# Designing a minibinder for a Lactococcus ArsC/Spx/MgsR family protein

How do you cover a greasy patch that has polar groups all around it? At this site on an ArsC/Spx/MgsR family protein from Lactococcus, phenylalanines and leucines lie beside a histidine, several glutamates and accessible backbone. A binder has to bury the carbon while giving the polar atoms either partners or water.

Here is the target: MITLYYDRGSNSCEKAINWLKMHEIKFIKKHVSKLPKSELVNMLHLTENGFDDILKRTSKAGAEVRRAVAQLEKASFEEAVNFILTHTNLLKVPIVINEEKLLIGYHSEEIRVFLSKEYRNAEVS

And here is our starting minibinder, 64 residues long: QSLRFQFLTRKQLEKPEVRAAFEEYLAERGLTLESLSQEEVNEAIDEANNSPEAERFVAVIRAQ

Predicted complex (target, then binder):
Amino acid sequence: MITLYYDRGSNSCEKAINWLKMHEIKFIKKHVSKLPKSELVNMLHLTENGFDDILKRTSKAGAEVRRAVAQLEKASFEEAVNFILTHTNLLKVPIVINEEKLLIGYHSEEIRVFLSKEYRNAEVS
Amino acid sequence: QSLRFQFLTRKQLEKPEVRAAFEEYLAERGLTLESLSQEEVNEAIDEANNSPEAERFVAVIRAQ
């Protein structure tokens, strides 16, 4: 089952949602604030660079948020996970995920990993 | 340097030197990577990341 996590006002989320609908791909749409702990941990396991791959740049955030994020380099893994779960607006969106695959952001070529093998084979040929 | 929180991920095991370090970690505990399901691998990584052992993987990952 594919789940897409979104936040409001994101053009990339809109594009990803429309792409999945256009290709008739079944998915569940959830607001990013509803990301469960277990899925955040699984999401991290699918990344090459861990938290750096999933977090927005914080250069525009207030000083308190920037300082808190900087402290994550000293935090335990559990502490960092719990911090993100209470600050989900810091996560890049959209997050498109299943048990094996993760895509963060809208990318017209990379999102094709969620097509079935049968569909991809017919289209390429 | 980009901001990286210094923890092992399952995808990083695609890198041979990271995988070798994790296999050594498992062997010290009587386990082999081949004997673990994906869920068991995730659990072992989570345990490692929440222990002092996390530092050994940080060094290997940064050397890549």
């Amino acid at each position: 089952m594919i789940t897409l996590y979104y936040d409001r006002g994101s053009n990339s989320c809109e594009k990803a949602i429309n792409w999945l609908k256009m290709h008739e791909i079944k998915f569940i749409k959830k607001h990013v604030s509803k990301l469960p702990k277990s899925e955040l941990v699984n999401m991290l396991h699918l990344t090459e660079n861990g938290f750096d791959d999933i977090l927005k740049r914080t250069s525009k955030a207030g000083a308190e948020v920037r300082r808190a994020v900087a402290q994550l380099e000293k935090a335990s893994f559990e502490e960092a996970v719990n911090f993100i779960l209470t600050h989900t607006n810091l996560l890049k969106v959209p997050i498109v995920i299943n048990e094996e695959k993760l895509l963060i952001g809208y990318h017209s070529e990379e999102i094709r990993v969620f097509l079935s093998k049968e569909y991809r084979n017919a289209e390429v040929s | 340097q980009s901001l990286r929180f210094q923890f092992l991920t399952r995808k990083q095991l695609e890198k041979p030197e990271v995988r070798a370090a994790f296999e050594e970690y498992l062997a010290e505990r009587g386990l082999t990577l081949e004997s673990l399901s994906q869920e068991e691998v995730n659990e072992a990584i989570d345990e490692a990341n929440n222990s002092p052992e996390a530092e050994r993987f940080v060094a290997v990952i940064r050397a890549q």

Every structure and binding effect we discuss is a computed estimate that only experiments could confirm. A script chooses the mutations, and each candidate is built on, and compared with, the best design so far, which we call the reference.

## The opening loop and helix 3

We begin with L3M+F7Y+K11Y, and predicted affinity falls sharply. In the starting binder, loop residue L3 rests on target E73, F7 lies against target F51, S76 and F77, and K11 in helix 1 runs along target residues 45 to 48. The model cannot place the mutant reliably, and we cannot tell which mutation is responsible.

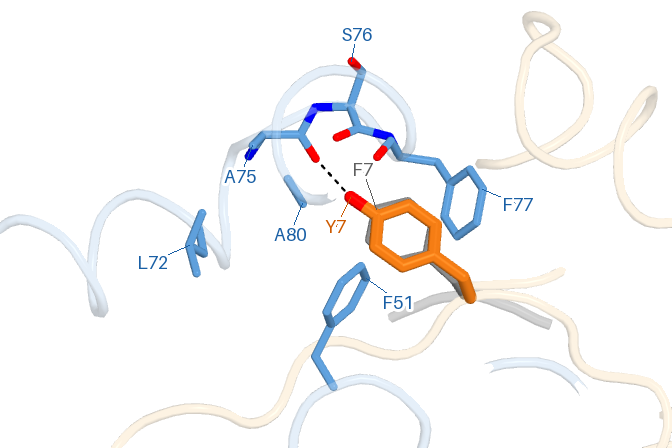
F7Y near target F51, S76 and F77, with the old side chain gray, the new one orange and target residues blue. Dashes in these pictures mark polar contacts in a single prediction; some don't hold up in repeat predictions, and the text doesn't count them.

Next, D46E+V58A comes out ahead in the prediction. In binder helix 3, D46 hydrogen-bonds to target H45. Glutamate, one methylene longer, keeps that bond and also reaches target V41 and F77, although binder F5 loses contact with target L55. Position 58, in helix 4, makes no lasting target contact either way, so the extra reach is the likelier, though unproven, explanation. This becomes the reference.

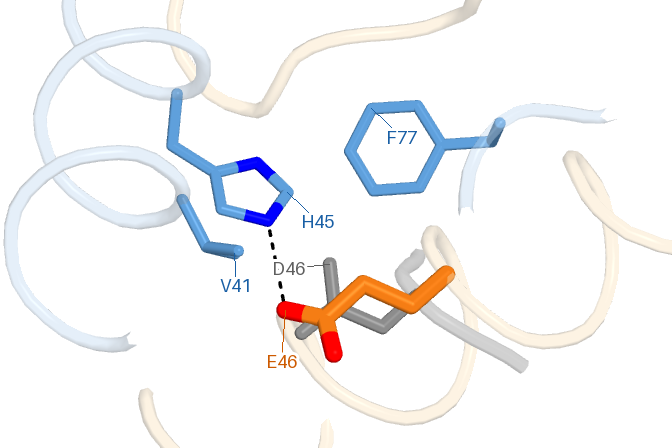
D46E with target V41, H45 and F77.

N49Q, one turn further along binder helix 3, is a much poorer predicted binder. Both the old amide and the longer one lie against target F77, so the contacts do not explain the drop.

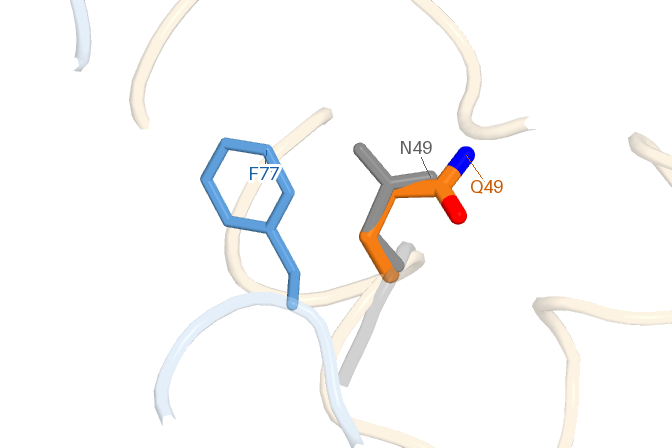
N49Q beside target F77.

F5N+F7M+T9S is far less likely to bind, by the model. In the reference loop, F5 only grazes target E73, F7 covers the aromatic patch, and T9 rests on target L44 and H45 while hydrogen-bonding to the backbone of T47. The candidate gives up two rings and a methyl group and has no dependable docking position, perhaps because too little nonpolar surface remains.

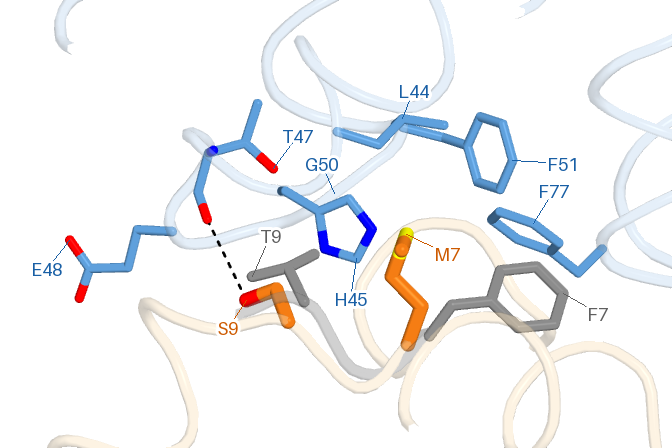
F7M and T9S among target L44, H45, T47, F51 and F77.

With S2M+F5Y+E53D, predicted affinity rises. Binder S2 hardly reaches target E73, whereas the long, flexible methionine settles on target L55, K56 and V69. Y5 grazes E73 just as F5 does, position 53 in helix 4 has no stable target contact, and binder R4 now leans on E73. Added burial by methionine is plausible but not isolated. We carry all three mutations forward.

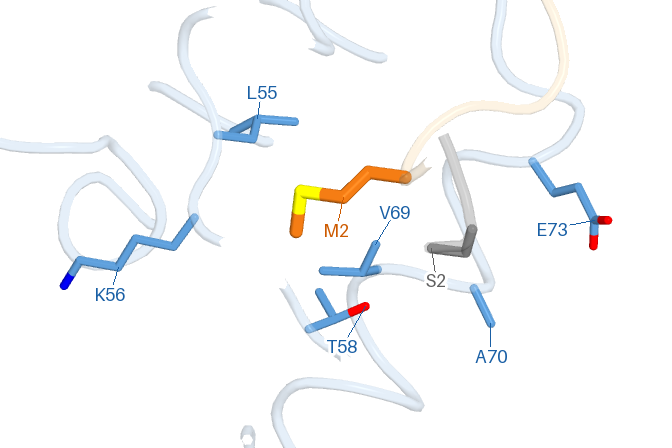
S2M near target L55, K56, V69 and E73.

## The aromatic patch and the target's backbone

F7G is expected to reduce affinity greatly. Glycine removes the binder ring that lies against target F51, S76 and F77, and the model finds no convincing complex. This single mutation shows that the position matters, probably through both lost packing and a floppier loop.

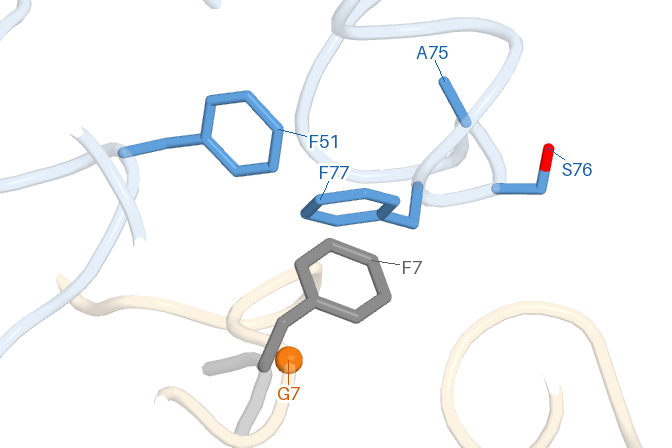
F7G beside target F51, S76 and F77.

K11N also comes out far behind in the prediction, with no reliable binding mode. Binder K11 makes a backbone-to-backbone hydrogen bond with target H45 and lies along L46, T47 and E48. Asparagine has the same backbone atoms, so I infer that lysine's long side chain, or its charge near target E48, helps hold this segment in place.

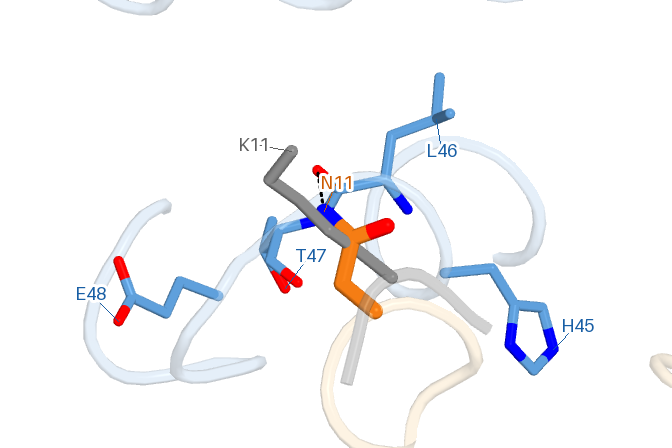
K11N alongside target H45, L46, T47 and E48.

For F7L+Q12E+N49E, predicted affinity drops steeply and the docking is uncertain. The binder loses its ring at position 7 and gains two acids. One replaces Q12, which touches target E48 and hydrogen-bonds to its backbone, and the other replaces the amide against target F77. Poorer packing and charge repulsion could both contribute.

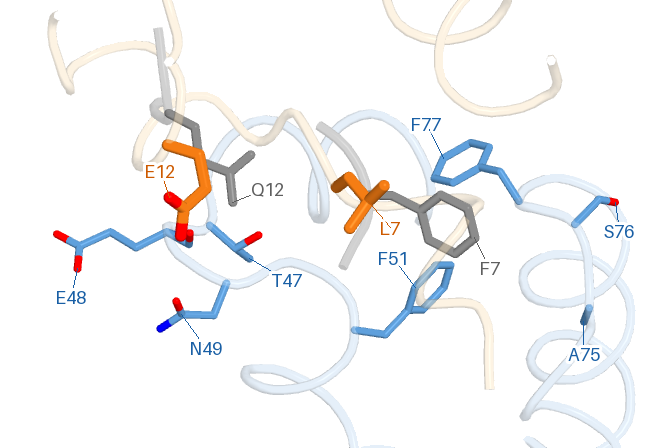
F7L and Q12E, with the variant laid onto the earlier pose, near target E48, F51 and F77.

N49R is a far poorer predicted binder. The arginine still touches target F77, but binder E46 loses target V41 and its hydrogen bond to H45, and binder N50 loses a hydrogen bond to the F77 backbone. The bulky side chain seems to unseat its neighbors on helix 3.

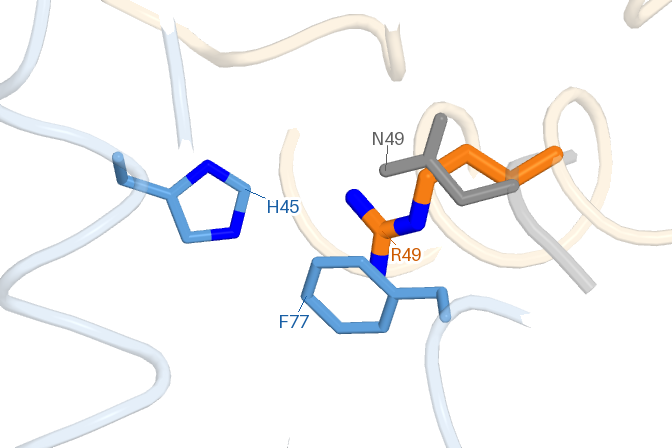
N49R with target H45 and F77.

## The rim around target E73

R4H+I45K is much less likely to bind, by the model, which cannot settle on a placement. Binder R4 leans on target E73, and I45 in helix 3 packs against target H45. Histidine is shorter than arginine and mostly neutral, while lysine brings a charge to a nonpolar contact. Either could be costly.

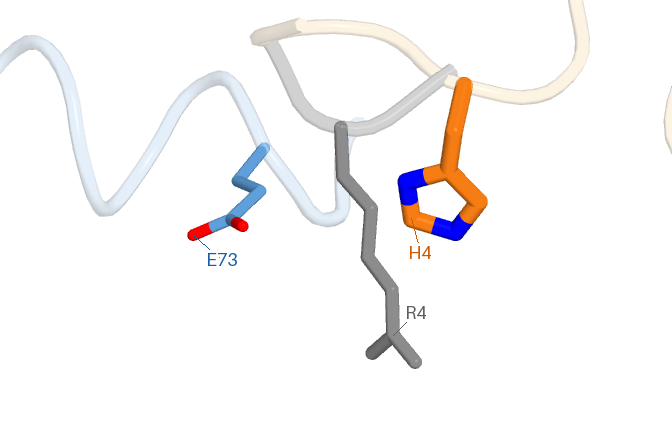
R4H near target E73.

Predicted affinity falls a long way with R4Y+Q6E. Tyrosine only brushes target E73, and binder position 6 loses its faint contact with target N49. Removing a positive charge and adding a negative one may suit this acidic rim badly.

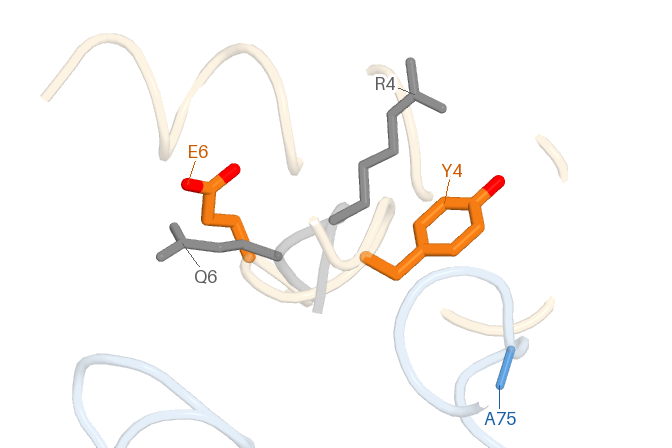
R4Y and Q6E near target A75, with the old binder laid onto the new pose.

R4N+N49I is expected to reduce affinity substantially, and no trustworthy complex emerges. The binder trades the arginine on target E73 for a short amide, and the amide on target F77 for a branched hydrocarbon. We cannot separate the two effects.

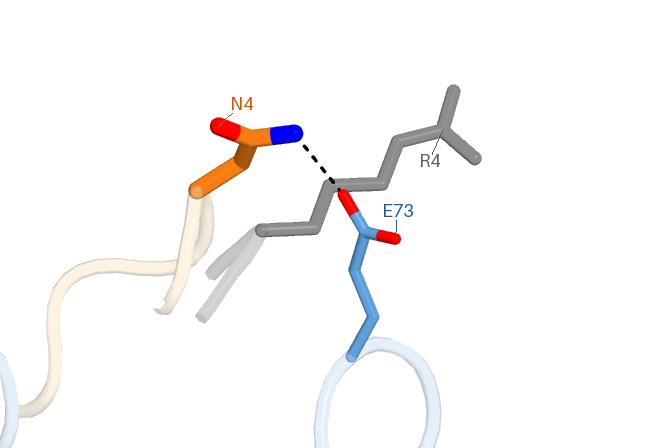
R4N near target E73.

Q1Y comes out behind in the prediction, though by less. The binder's first residue goes from skimming target D52 to having no persistent contact. The ring finds nothing to pack against, but so small a contact change hardly explains the result.

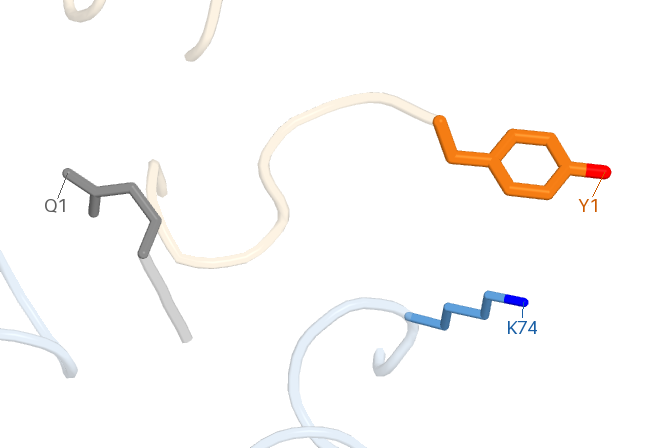
Q1Y near target K74, with the old binder laid onto the new pose.

## The surface around target H45, E48 and F77

E17K+E46D+N49R is a much weaker predicted binder. Binder position 17, in helix 2, stays clear of the target. The shortened D46 merely brushes target V41 and H45, without the hydrogen bond. R49 still meets target F77, but binder N50 lets go of it, and L3 replaces R4 against target E73. Since N49R alone does badly, we cannot assign the loss to aspartate.

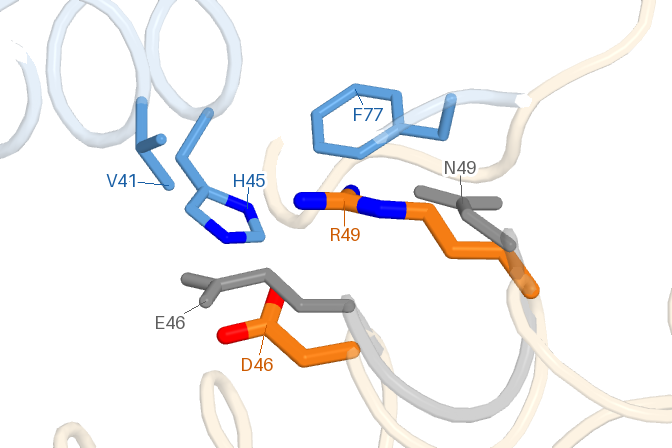
E46D and N49R with target V41, H45 and F77.

With F7I+N42D+N49A, predicted affinity again falls heavily. Binder I7 keeps target F51 and F77, and exchanges S76 for L44 and G50. In helix 3, D42 still touches target H45, and A49 still touches F77. The contacts offer no clear explanation, and touching the same residues need not mean fitting them equally well.

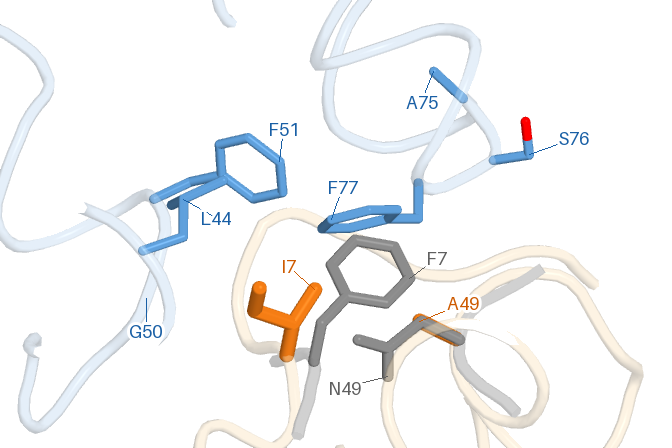
F7I and N49A near target L44, G50, F51 and F77.

L33K+E46D+N49R comes out well behind in the prediction, with no credible docking. Binder L33 is a loop residue without a regular target contact. The other two mutations again alter the face that meets target V41, H45 and F77, which may be enough to account for the loss.

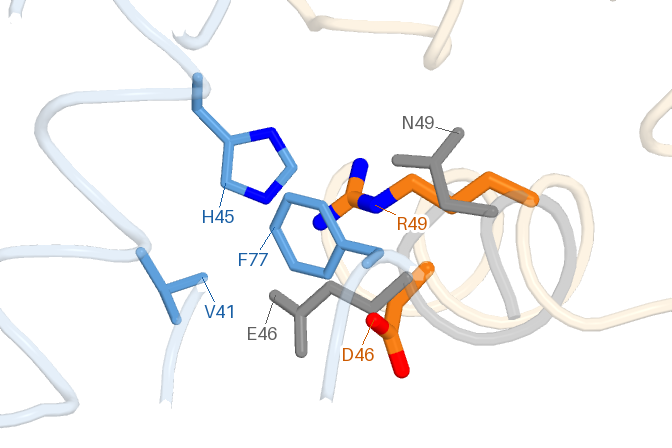
E46D and N49R beside target V41, H45 and F77.

N49Q returns, now on the reference that carries M2, Y5 and D53, and is again far less likely to bind, by the model. This time even its placement is uncertain. Longer, shorter, charged and nonpolar replacements have all appeared in losing candidates, suggesting that asparagine's particular size and polarity suit the spot beside target F77.

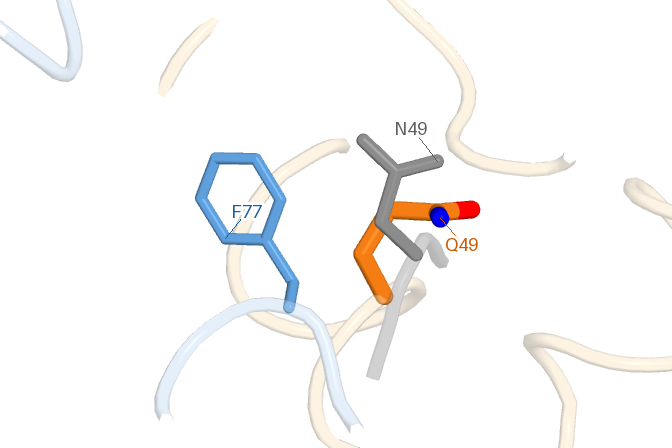
N49Q next to target F77.

Q12M is expected to enhance affinity. In binder helix 1, glutamine's hydrogen bond to the target E48 backbone disappears, while methionine packs against both E48 and target N49. Binder R4 also leaves target E73, and binder N50 loses its bond to the F77 backbone. Broader packing apparently outweighs those losses, perhaps because an exposed hydrogen bond gains little over one to water. This is our new reference.

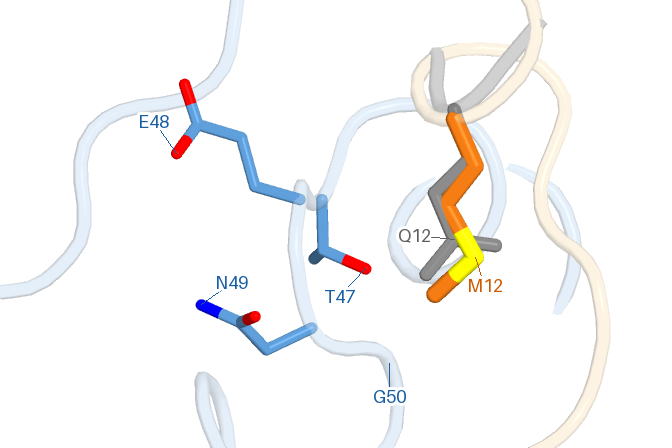
Q12M with target T47, E48, N49 and G50.

T9Y+K11I+N50W is a far poorer predicted binder, which the model cannot position with confidence. Binder T9 and N50 hydrogen-bond to the target backbone at T47 and E78, and K11 lines the stretch from H45 to E48. Two large rings and a branched side chain may crowd these close contacts, though none is tested alone here.

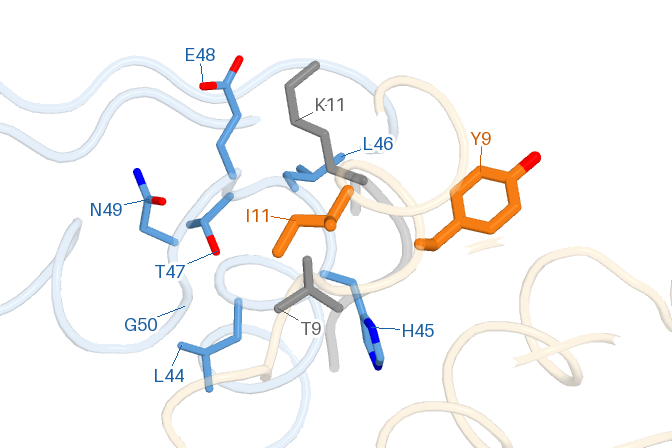
K11I and T9Y, with the variant laid onto the earlier pose, along target L44 to G50.

## The whole interface

The best design overall carries S2M+F5Y+Q12M+D46E+E53D+V58A: QMLRYQFLTRKMLEKPEVRAAFEEYLAERGLTLESLSQEEVNEAIEEANNSPDAERFAAVIRAQ

It is a far better predicted binder than the start, with a confidently modelled interface. In this complex, binder Y5 lies against target F51, L55, L72 and E73, while M2 is not among the main contacts.

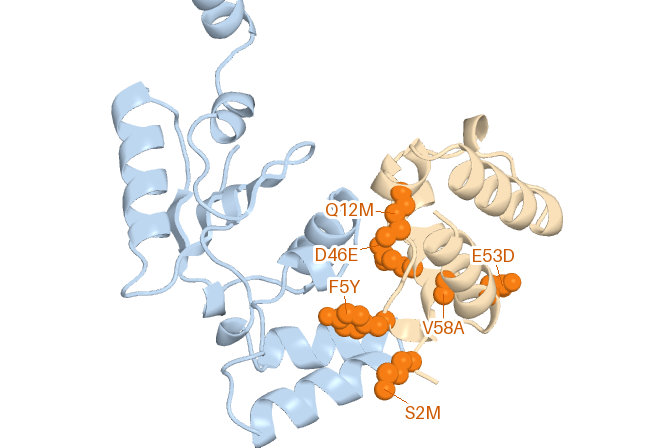
The final complex, with the target pale blue, the binder pale orange and side chains that differ from the start as orange spheres.

So what does this target want? The predictions favor aromatic rings at binder positions 5 and 7, especially phenylalanine at 7 against target F51 and F77. Along target residues 44 to 49, they favor a small hydroxyl-bearing threonine at 9, lysine at 11 and methionine at 12, with the backbones of binder R10 and K11 bonding to target H45. On binder helix 3, they favor N42, I45 and a long acidic E46 around target H45, and compact asparagines at 49 and 50 against target F77.

The clearest things to avoid are stripping the ring from position 7, shortening lysine 11 to asparagine and lengthening the side chain at 49. Replacing R4, or adding bulk at 9 and 50, also looks unfavorable in the model, although that evidence comes only from combined mutations.